Side-chain changes in a minibinder against a Shewanella DUF2057 protein

The target is a DUF2057 family protein from Shewanella, possibly a single domain of it. The site spans several strands, nearby loops and a helix near the C-terminus. All structures and outcomes here are model predictions, untested by experiment.

Target sequence: MKAQHIVLYSILLLMASQVQGASLSVGDNLKIESINGQRVNAQEVELKEGIHMVALKFSDFYVINAEDSGWVRSEPLFTRVQIEQGEAVMLQTHPLHSEEEAQEFLEDPVVNLVSNKRADGRQMLMNQSQIVTHLLQGK

Starting binder: MFNFLKNLSLEEKLEVVKQLLMAMKSWRASAAADDDDDADDDEEWRRNMREAKELLAELRRAREEKRRRREEEERQ

The 76-residue binder has an N-terminal loop and two helices. Each variant is built on and compared with the parent, the best design so far, and only an improvement is carried forward. All changes are in the binder.

Binder Gln19 rests against target Asn36 and Met53, and binder Met22 against target Gly37 and Gln38. For binding, is Gln19Ala + Met22Lys an upgrade or a downgrade? Neither; a sideways move is predicted. Ala19 keeps the same neighbours and Lys22 hydrogen-bonds to target Gln38, suggesting some latitude at these positions.

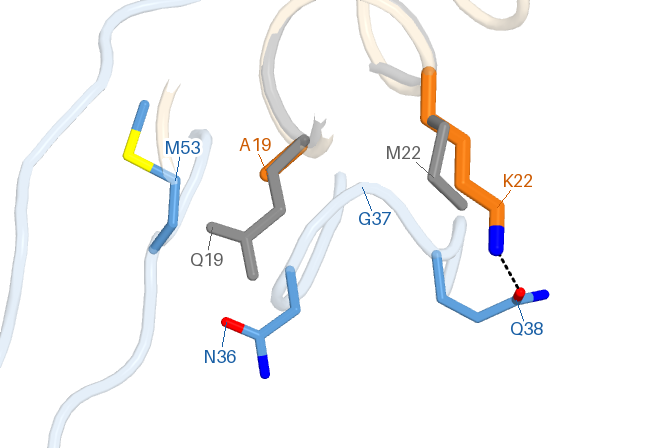
Gln19Ala + Met22Lys beside target Asn36, Gly37, Gln38 and Met53, with old side chains gray, new ones orange and target residues blue. Dashes in these pictures mark polar contacts in a single prediction; the text follows the consensus of the predictions, so the two can differ.

Binder Leu20 sits among target Met53, Phe78, Gln128 and Ile131, and binder Met24 also meets that glutamine. Does Leu20Phe + Met24Gln strengthen, weaken or preserve binding? Weakens it greatly, by the model's estimate. No reliable bound arrangement emerges. The ring may be too bulky for leucine's space, though Met24Gln could also contribute.

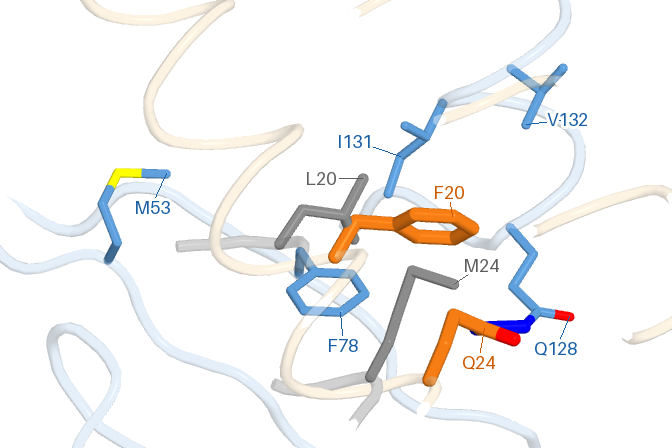
Leu20Phe + Met24Gln with target Met53, Phe78, Gln128 and Ile131.

Binder Leu5, in the loop, lies against target Met126, Ile131, His134 and Leu135, while binder Glu58 grazes target Leu136. Does Leu5Arg + Glu58Ala loosen or tighten the grip? Loosens it, as modelled. Arg5 only brushes target His134, and Ala58 has no steady partner. A charge probably suits this greasy patch poorly.

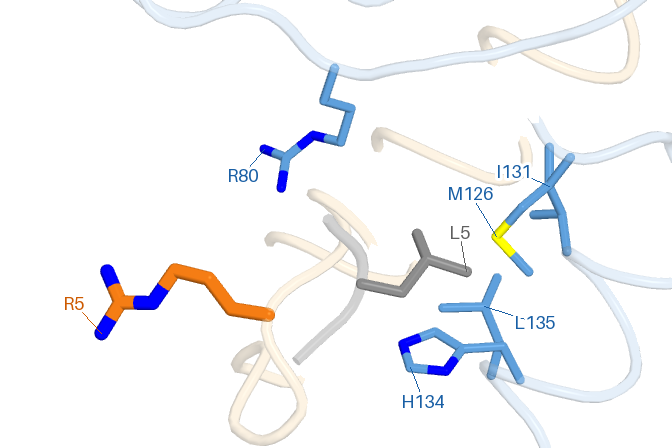
Leu5Arg with target Met126, Ile131, His134 and Leu135.

Binder Phe4 covers target Phe78, Thr79, Arg80, Met124 and Met126, and binder Ala23 touches target Phe78. Is Phe4Leu + Ala23Met an upgrade or a downgrade? A large predicted downgrade. Leu4 moves toward target Ile51, Val81 and Gln82, while Met23 extends to target Ser34 through Gly37 and Met53. The new contacts may not repay leaving the phenylalanine's site, but neither change is isolated.

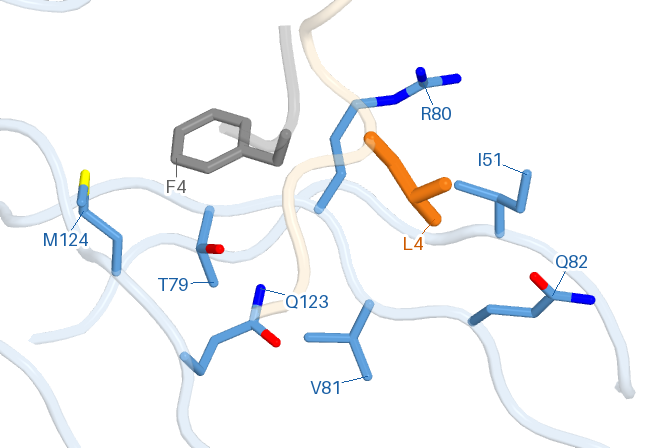
Phe4Leu with target Ile51, Arg80, Val81 and Gln82.

Binder Phe4 and Leu20 share target Phe78 as a neighbour. What is your estimate for Phe4Leu + Leu20Gly: stronger, weaker or preserved binding? Much weaker, by this prediction. Leu4 holds only target Thr79, and Gly20 scarcely reaches target Phe78 and Gln128. The smaller residues probably hollow out the interface, and glycine may also destabilize the first helix.

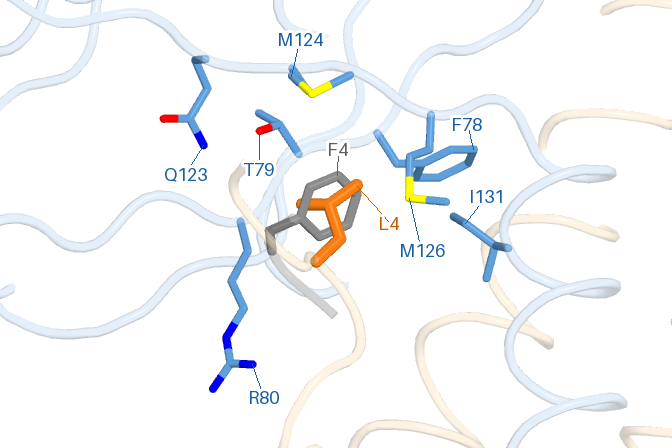
Phe4Leu with target Phe78, Thr79, Arg80 and Met126.

Binder Ser26 skims target Arg39, and binder Glu51, on the second helix, skims target Val132. Would Ser26Arg + Glu51Arg weaken or strengthen the grip? The model expects it to weaken. Arg26 hydrogen-bonds to the backbone of target Gly37 and lies against target Arg39, while Arg51 bonds to target Ser129 and Thr133. These gains do not explain the result; adjacent positive charges may carry a cost.

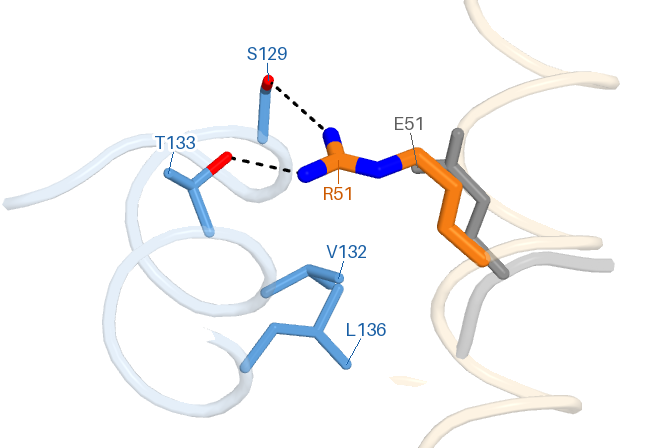
Glu51Arg with target Ser129, Val132, Thr133 and Leu136.

On the binder's first helix, Lys18 has no steady target contact and Trp27 leans on target Pro76. Is Lys18Glu + Trp27Glu an upgrade or a downgrade? A predicted upgrade, and it becomes the parent. Glu27 keeps the proline contact and forms a salt bridge with target Lys57, while binder Lys13 bonds to the backbone of target Gly138. Better charge matching may help, although a contribution from Glu18, still without a partner, cannot be excluded.

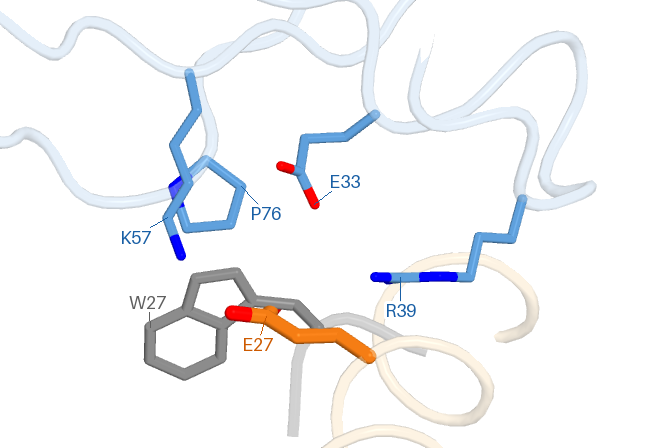
Trp27Glu with target Glu33, Arg39, Lys57 and Pro76.

Binder Phe4 occupies its site by target Phe78, binder Leu8 brushes target Arg80 and Leu135, and binder Glu58 grazes target Leu136. Does Phe4Leu + Leu8Met + Glu58His strengthen, weaken or preserve binding? Weakens it, as computed. Met8 settles more closely on its neighbours and His58 makes no lasting contact. Leu4 drifts toward target Ile51, and binder Leu5 loses target Ile131, so a displaced loop is a plausible cause.

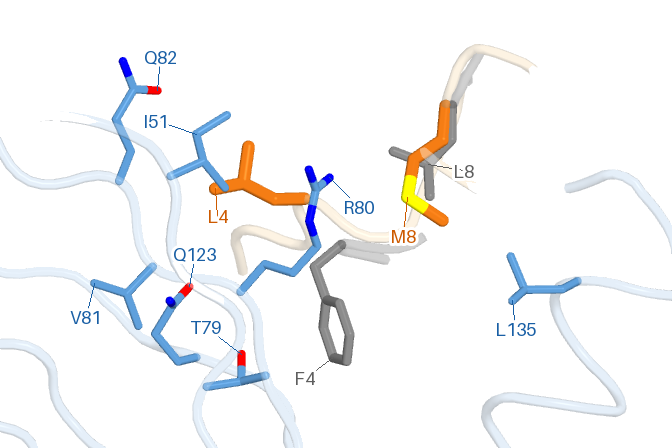
Phe4Leu + Leu8Met with target Ile51, Arg80, Gln82 and Leu135.

Binder Met22 touches target Gly37, binder Ser30 hydrogen-bonds to target Arg39, and binder Leu55 nestles against target Val132, Leu135 and Leu136. Does Met22Ser + Ser30Met + Leu55Asp loosen or tighten the grip? Loosens it sharply, in the prediction. The binder cannot be placed with confidence. Aspartate against a hydrophobic helix face is the likeliest culprit, though it is not tested alone.

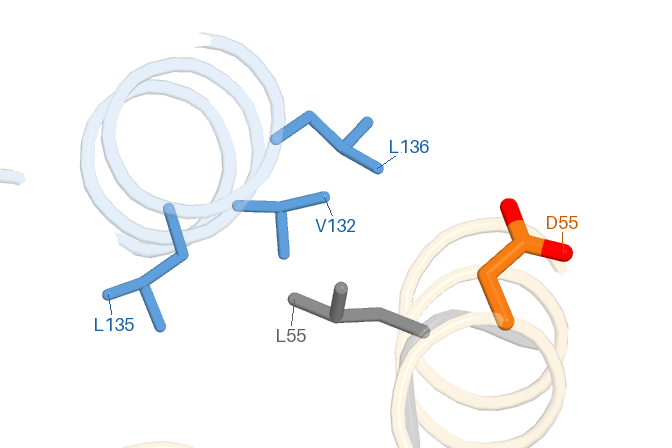
Leu55Asp, laid onto the parent's pose, with target Val132, Leu135 and Leu136.

Binder Phe4 lies over the target's strands, binder Glu51 just reaches target Val132, and binder Leu55 covers that same target helix. Is Phe4Met + Glu51Leu + Leu55Ile an upgrade or a downgrade? An upgrade, as modelled, and the new parent. Met4 retains most of the ring's contacts, Ile55 keeps leucine's, and Leu51 rests on target Val132 and Leu136. Binder Phe2 pairs its backbone with target Arg122 and Met124, though binder Glu27 loses its salt bridge. Wider hydrophobic cover and the backbone pairing may both contribute.

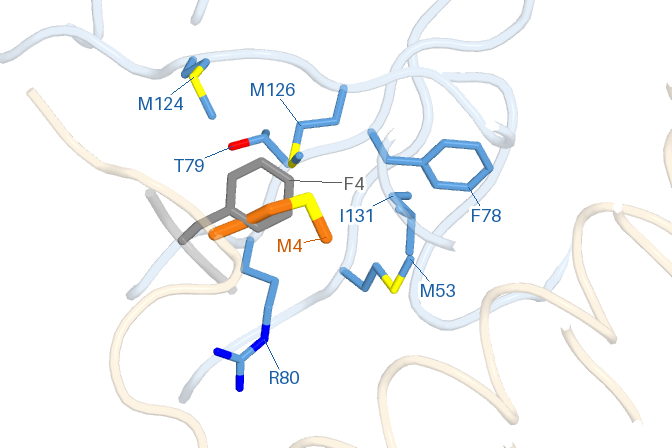
Phe4Met with target Phe78, Thr79, Arg80 and Met126.

Binder Asn3 lightly touches target Met124 and Met126, while binder Glu12 and Trp45 graze target Arg80 and Gln128, respectively. Would you expect Asn3Leu + Glu12Lys + Trp45Gln to strengthen, weaken or preserve binding? It is predicted to weaken greatly. The binder shifts, Leu3 meets target Arg80 and His134, and binder Phe2 loses its backbone pairing with target Arg122. Gln45 stays marginal and Lys12 loses contact. Leucine may redirect the loop, or target Arg80 may repel the lysine.

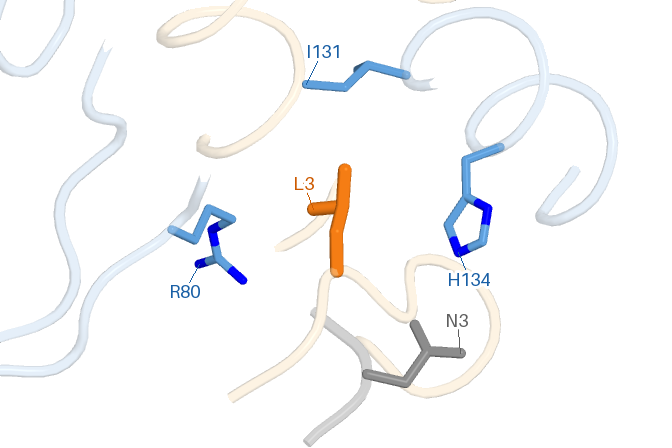
Asn3Leu with target Arg80, Ile131 and His134, the parent laid onto the variant's pose.

Binder Asn3 and Glu12 sit at the interface's fringe, while binder Leu20 presses on target Phe78 and Ile131. Does Asn3Asp + Glu12Phe + Leu20Met weaken or strengthen the grip? Weakens it severely, according to the model. No dependable complex is available to explain why. Position 20 may need leucine's shape, but positions 3 and 12 also change in the preceding variant.

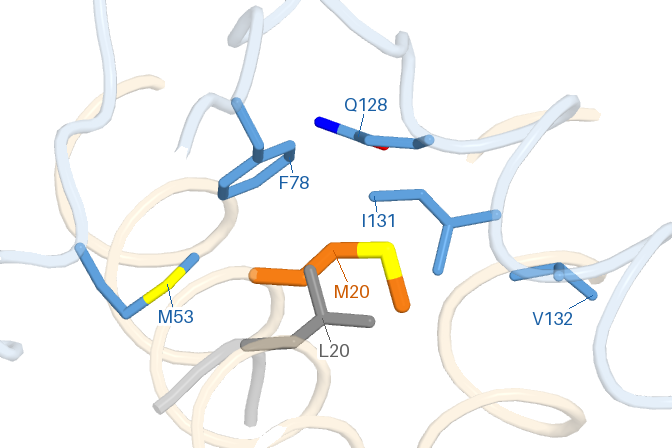
Leu20Met with target Met53, Phe78 and Ile131.

Binder Met4 contacts target Phe78, Thr79, Arg80 and Met126, and binder Ser30 bonds to target Arg39. Is Met4Phe + Ser30Glu an upgrade or a downgrade? Neither; the computed move is sideways. Phe4 has the same neighbours and Glu30 forms a salt bridge with target Arg39, but binder Phe2 loses its pairing with target Arg122. Gains and losses may cancel.

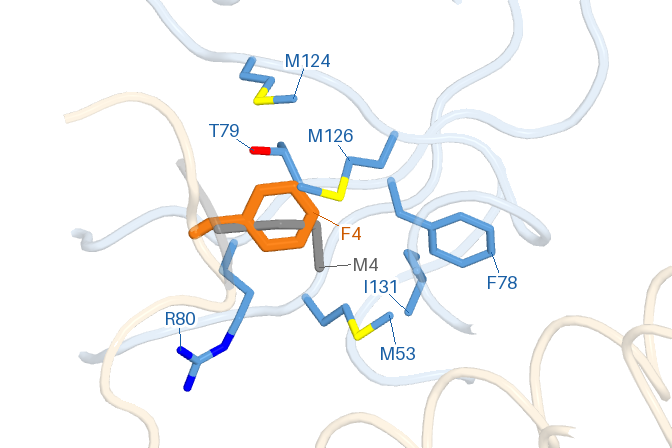
Met4Phe with target Phe78, Thr79, Arg80 and Met126.

Binder Gln19 adjoins target Asn36 and Met53, whereas binder Glu73 has no steady target contact. Does Gln19Val + Glu73Gly strengthen, weaken or preserve binding? Preserves it, by the model's estimate. Val19 keeps glutamine's partners and Gly73 stays off the interface, which probably explains the small effect.

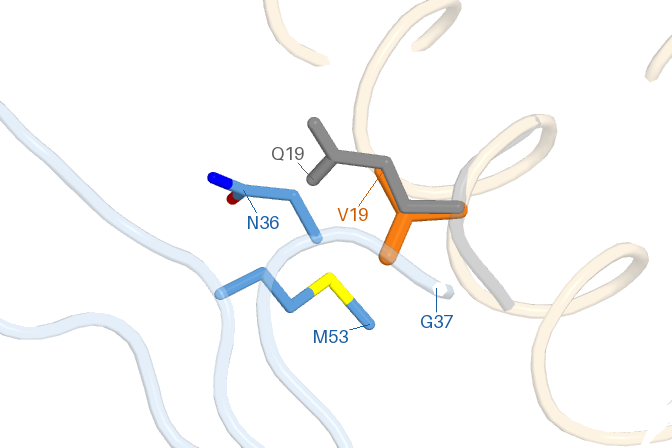
Gln19Val with target Asn36, Gly37 and Met53.

Binder Glu27 touches target Pro76 and hydrogen-bonds to target Gln128, while binder Asn48 bonds to target Ser129. Would Glu27Val + Asn48His loosen or tighten the grip? The predicted grip is far looser. No convincing placement is found. Disrupted polar contacts at the start of the target helix may be responsible, and valine is also a poor helix former.

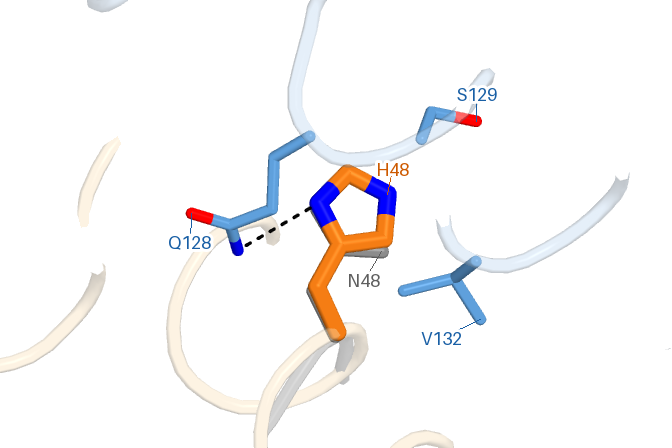
Asn48His with target Gln128, Ser129 and Val132.

Binder Gln19 lies by target Asn36 and Met53, and binder Ala52 skims target Val132. Is Gln19Leu + Ala52Leu an upgrade or a downgrade? A predicted downgrade. Leu19 keeps the same partners and Leu52 presses on target Val132, but binder Leu51 loses target Leu136 and binder Asn48 sits less snugly on target Ser129. Extra bulk at position 52 may push its neighbours away.

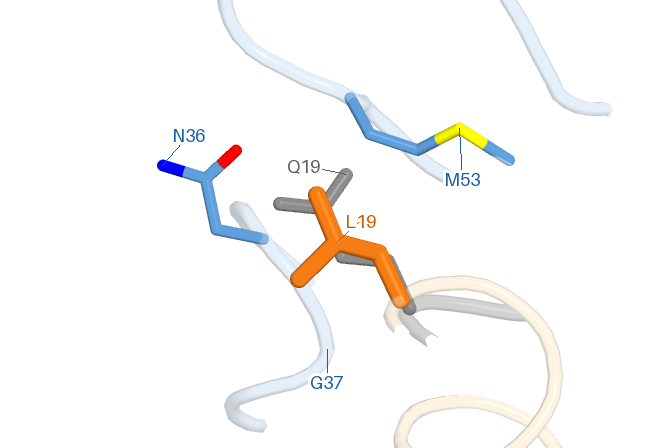
Gln19Leu with target Asn36, Gly37 and Met53.

The best design overall carries Phe4Met + Lys18Glu + Trp27Glu + Glu51Leu + Leu55Ile. It is predicted to bind far better than the starting binder, with a confidently modelled interface.

Final binder: MFNMLKNLSLEEKLEVVEQLLMAMKSERASAAADDDDDADDDEEWRRNMRLAKEILAELRRAREEKRRRREEEERQ

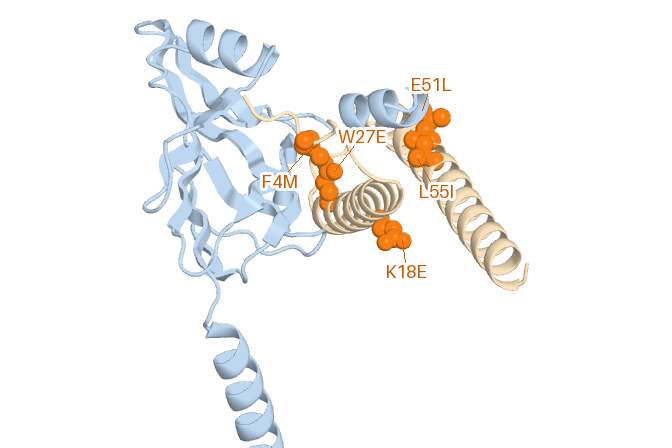
The final complex, target pale blue and binder pale orange, with side chains that differ from the start as orange spheres.

For this target, the predictions favor a hydrophobic core of binder contacts: methionine or phenylalanine at 4 by target Phe78 and Met126, leucines at 5 and 20 by target Ile131, and leucine at 51 with isoleucine or leucine at 55 along target Val132, Leu135 and Leu136. Around it, they favor binder Phe2 pairing its backbone with the target strand, and binder Glu27 and Asn48 hydrogen-bonding to target Gln128 and Ser129. Binder positions 19, 22 and 30 appear more forgiving.

The predictions disfavor variants with leucine at 4, replacements for Leu20, a charge at 5 or 55, paired arginines at 26 and 51, or extra bulk at 52, and they suggest caution even at the lightly engaged positions 3 and 12. Since every variant combines changes, each single-position preference remains an inference.